A histidine sits on a strand of mouse ubiquitin-like protein 3, amid a patch of valines and isoleucines edged by polar and charged residues. This is the surface that the nanobody below is modelled against. Every structure and outcome here is computed rather than measured, so even a believable effect on binding remains a prediction.

Target sequence: MSSHVPADMINLRLILVSGKTKEFLFSPNDSASDIAKHVYDNWPMDWEEEQVSSPNILRLIYQGRFLHGNVTLGALKLPFGKTTVMHLVARETLPEPNSQGQRNREKTGESNCC

Starting nanobody: EVQLVESGGGLVKPGGSLRLSCAASGFTISDYFMAWFRQAPGKEREFVSAIIIDDLTKYARSVKGRFTISRDNAKNSLYLQMNSLRAEDTAVYYCAAIDPRKINYYRGGINYWGQGTLVTVSS

Residues are numbered sequentially along each chain, not by an antibody scheme. The histidine is target H87, and binder F33 in CDR1 and I103 in CDR3 both rest against it. The binder's CDR2 meets target I61, V89 and the loop from G64 to F66, while its framework covers target V17 and S18. Each mutant is built from, and compared with, the current lead, initially the starting nanobody. All mutations are in the binder.

What does I53->P + N104->T + Y105->S do? It makes binding far less likely, by the model. In the current lead, binder I53 lies against target I61, G64, R65 and F66, binder Y105 hydrogen-bonds to target R13, and binder N104 has no lasting partner. The mutant cannot be placed reliably on the target, so its contacts are unknown. Proline may distort CDR2, but the three mutations cannot be judged separately.

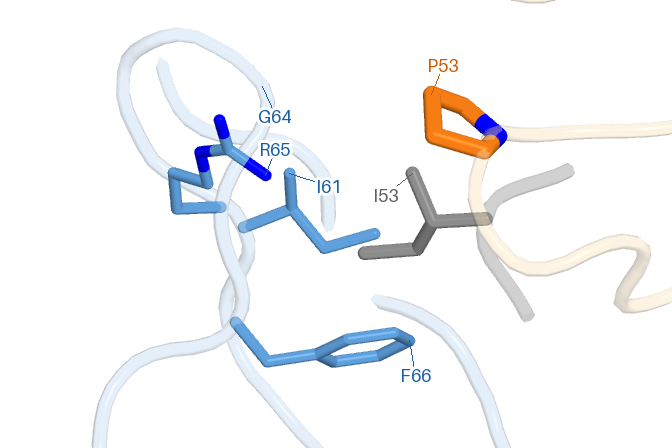
I53->P beside target I61, G64, R65 and F66, with the old side chain gray, the new one orange and target residues blue. The close-ups each come from a single predicted structure, whose polar contacts are dashed; a bond that most other predictions lack is treated as absent in the text.

How does I103->L + G108->L fare? The model finds this mutant less likely to bind. Binder I103 touches target I15, V85 and H87, whereas leucine keeps only V85. Further along CDR3, L108 settles against target G19, but the framework loses some contact with target V17 and S18. Leucine's different branching may fit the strands less well, though either mutation could be responsible.

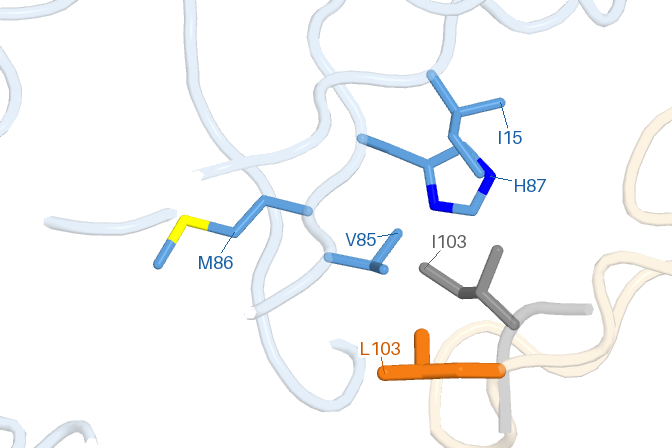
I103->L with target I15, V85, M86 and H87.

What comes of K58->H + Y105->W? The predicted chance of binding is about the same, and the current lead stays. In CDR2, K58 touches target V17 and hydrogen-bonds to the backbone of target A90. Histidine keeps V17 but trades that bond for contacts with target V89 and the tail from S111 to C114. Binder W105 lies against target R13 and V85 without tyrosine's hydrogen bond. The added contacts bring no evident net benefit.

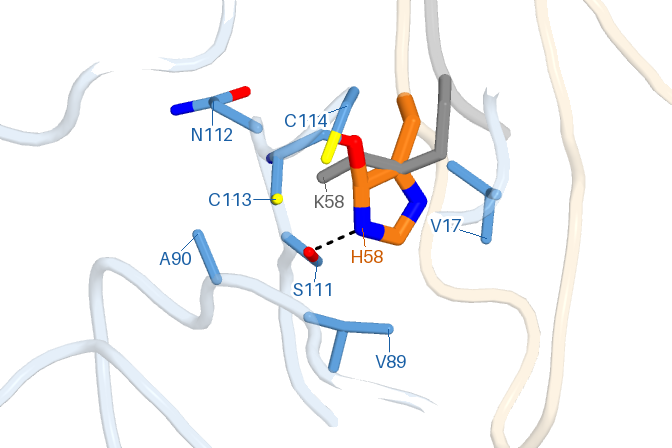
K58->H with target V17, V89, A90 and S111 through C114.

Does I52->L, in CDR2, make a difference? By the model, binding becomes less likely. Leucine keeps isoleucine's contact with target V89 and also reaches target V17, while binder A50 loses its own contact with V17. The new shape may crowd out a neighbor, and a new salt bridge from binder K58 to target E92 apparently does not compensate.

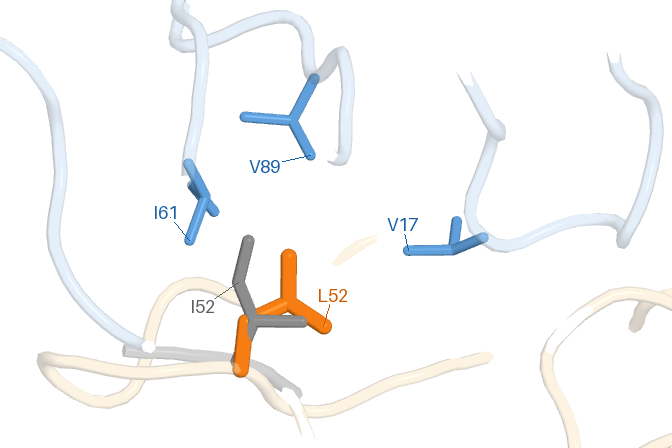
I52->L with target V17, I61 and V89.

What happens with I103->F alone? This mutant is predicted to be less likely to bind. Phenylalanine leaves target I15, V85 and H87 and lies against target T83 and T84 instead. The ring is hydrophobic, but it seems the wrong shape for the spot that isoleucine fills.

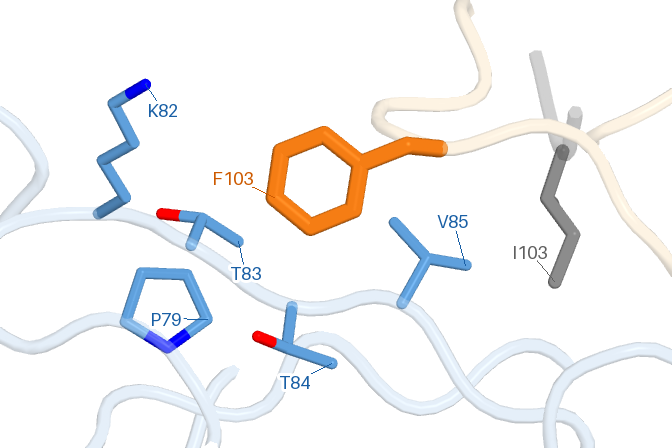
I103->F near target T83, T84 and V85, with the old binder laid onto the new pose.

And I103->Y? It too lowers the modelled likelihood of binding. Tyrosine retains target V85 and forms hydrogen bonds with target Y62 and Q63, but gives up I15 and H87. Polar bonds off to one side appear to be a poor exchange for a close nonpolar fit on the strands.

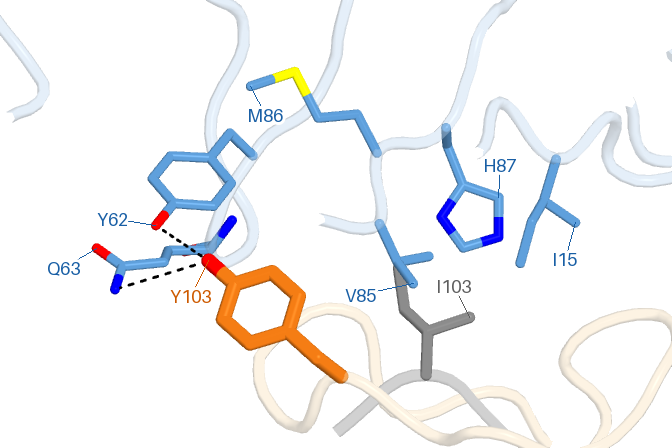
I103->Y with target I15, Y62, Q63, V85 and H87.

What is the effect of K58->Q? The mutant is more likely to bind, by the model, and becomes the current lead. Like lysine, glutamine touches target V17 and hydrogen-bonds to the backbone of target A90, so the contacts do not explain the gain. Perhaps a neutral amide makes the same bond at less cost than a charge held beside a hydrophobic residue.

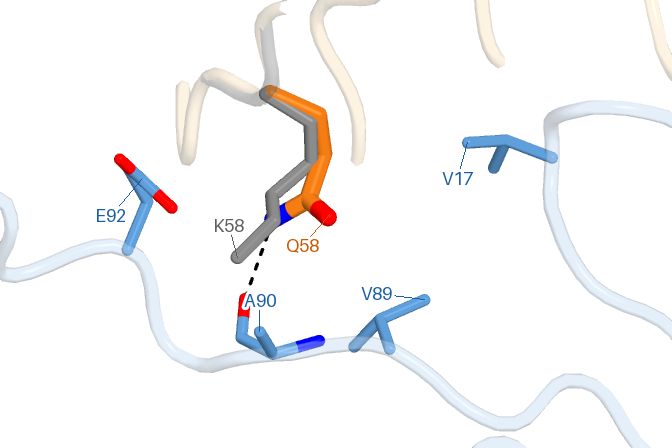
K58->Q near target V17, V89, A90 and E92, with the old binder laid onto the new pose.

How does the model judge I53->L + Y105->S? Binding is predicted to be slightly more likely, and both mutations are carried forward. In the lead carrying Q58, binder I53 touches target I61, R65 and F66, and leucine adds G64. Binder Y105 there rests on target R13 and V85. Serine keeps V85 and hydrogen-bonds to R13, which neighboring binder Y106 now also engages. Either fuller coverage of the target loop or the rearrangement around R13 could account for the small gain.

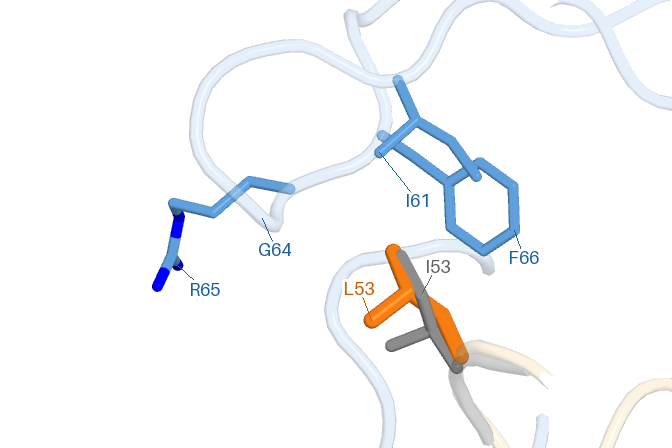
I53->L near target I61, G64, R65 and F66, with the old binder laid onto the new pose.

What does S105->W change? The modelled likelihood of binding hardly moves, so serine stays. Tryptophan lies against target R13 and V85, but serine's hydrogen bond disappears, as do the contacts between binder Y106 and R13. This part of the target seems to accept either a small polar group or a broad ring.

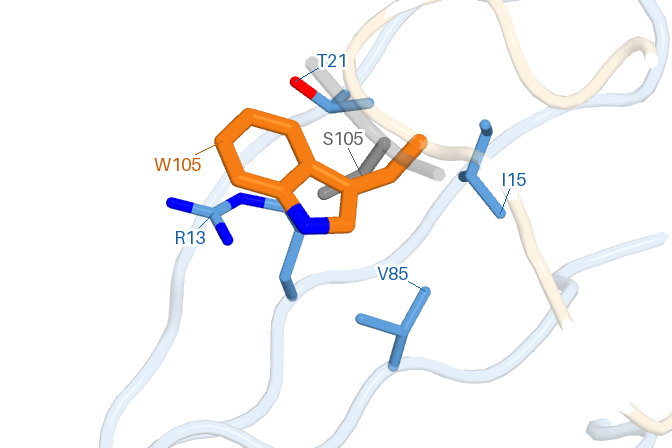
S105->W with target R13, I15, T21 and V85.

Where does D99->N + N104->Y + I110->V take the design? It is slightly more likely to bind, according to the model, and this mutant becomes the current lead. None of these CDR3 positions holds a consistent contact with the target before or after, and binder Y106 lets go of target R13. The contacts offer no explanation, although an effect on the loop's shape or charge is possible.

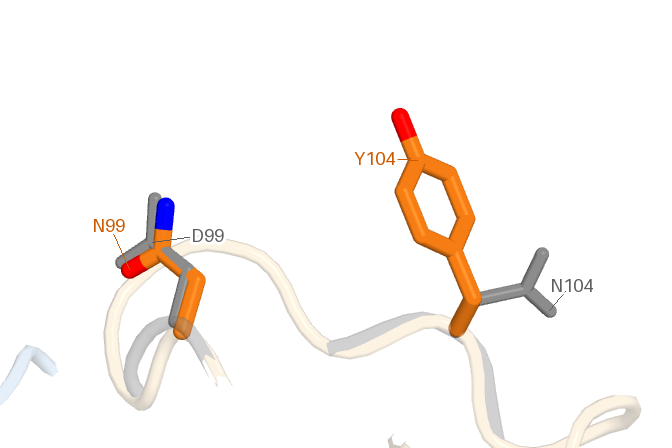
D99->N and N104->Y, with no target residue close enough to be drawn.

What follows from L53->A + R101->Y + I103->T? The model rates binding far less likely, and the nanobody shifts on the target. Alanine keeps only target F66 from leucine's partners. Binder Y101 retains arginine's contact with target Q63 and adds G64. Binder T103 turns from the hydrophobic patch toward target Y62 and Q63, though its backbone bonds to that of V85. Losing nonpolar bulk at both 53 and 103 is a plausible cause, but no mutation is isolated.

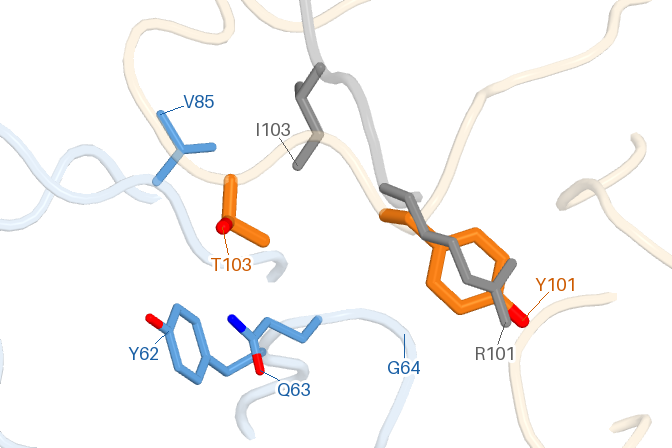
I103->T and R101->Y near target Y62, Q63, G64 and V85, with the old binder laid onto the new pose.

How about L53->P + D54->G + T57->E, all in CDR2? The predicted chance of binding falls steeply. Proline only grazes target G64 and F66, losing leucine's contacts with I61 and R65. Binder position 54 makes little contact either way, while E57 newly reaches E110 and C113 in the target's tail. Proline beside glycine may reshape CDR2 and loosen its fit against the target loop.

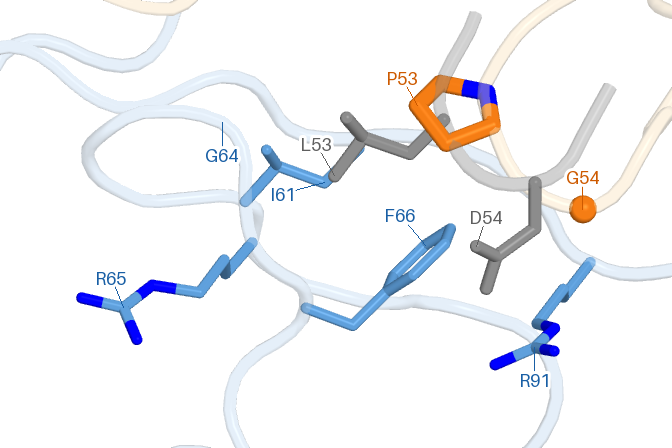
L53->P and D54->G with target I61, G64, R65, F66 and R91.

What is the result of L53->V + Q58->K + I103->T? By the model, this mutant is much less likely to bind. The shorter valine holds target I61 and F66 but misses G64 and R65. Threonine again leaves target I15, V85 and H87 for Y62 and Q63. Lysine keeps the bond to target A90 but exchanges V17 for the target's tail, and it reverses a mutation that helped on its own. All three may contribute.

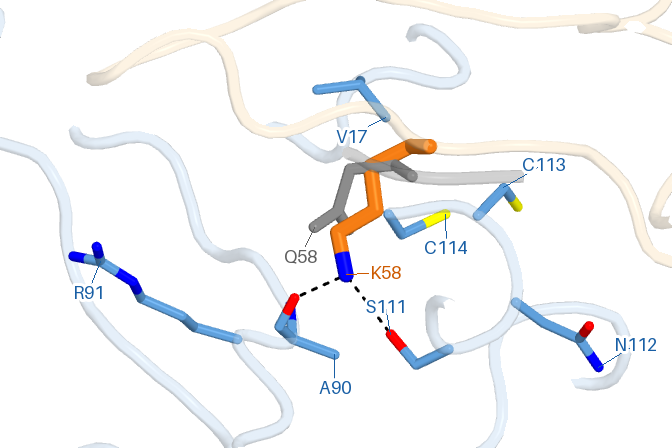
Q58->K with target V17, A90, R91 and S111 through C114.

How does L53->A + Y106->R + N111->D turn out? Binding is far less likely in the model. Alanine touches only target I61 and F66. Binder R106 gains a hydrogen bond to target R13 through its backbone, and binder position 111 still has no regular partner. Although unchanged, binder I103 loses target I15, V85 and H87, which suggests that mutations elsewhere can dislodge it.

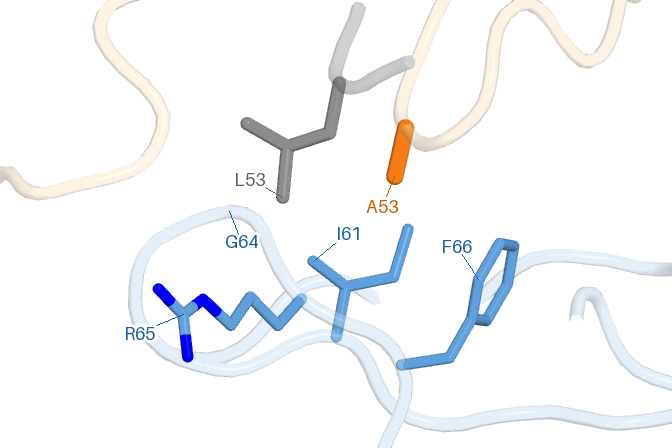
L53->A with target I61, G64, R65 and F66.

The best design overall carries I53->L + K58->Q + D99->N + N104->Y + Y105->S + I110->V. By the model, it is far more likely to bind than the starting nanobody, and its interface is predicted with confidence.

Final nanobody: EVQLVESGGGLVKPGGSLRLSCAASGFTISDYFMAWFRQAPGKEREFVSAIILDDLTQYARSVKGRFTISRDNAKNSLYLQMNSLRAEDTAVYYCAAINPRKIYSYRGGVNYWGQGTLVTVSS

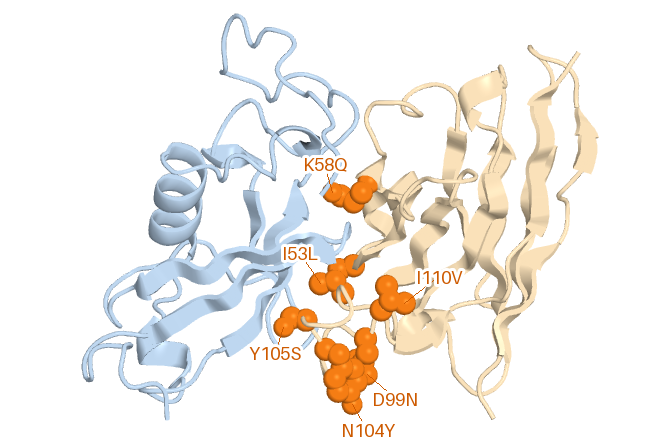
The whole final complex, with the target pale blue, the binder pale orange and side chains that differ from the start as orange spheres.

The predictions favor a binder that covers this target's strands with closely fitting hydrophobic side chains. Isoleucine at binder 103 suits target I15, V85 and H87, and isoleucine at binder 52 suits target V89. Leucine at binder 53 spans target I61 and the loop from G64 to F66, where isoleucine also serves. Binder F33, F37, F47 and A50 extend the nonpolar contact, though they are never varied here.

At the edges, the predictions favor neutral glutamine at binder 58, touching target V17 and bonding to the backbone of target A90. Binder 105, beside target R13, tolerates serine or an aromatic ring. The choices to avoid, by the model, are aromatic rings at binder 103 and leucine at 52. Judging from combined mutants only, the same goes for leucine or threonine at 103 and for proline, alanine or valine at 53. Extra contacts with the target's tail show no predicted benefit and appear to be no substitute for a snug fit on the strands.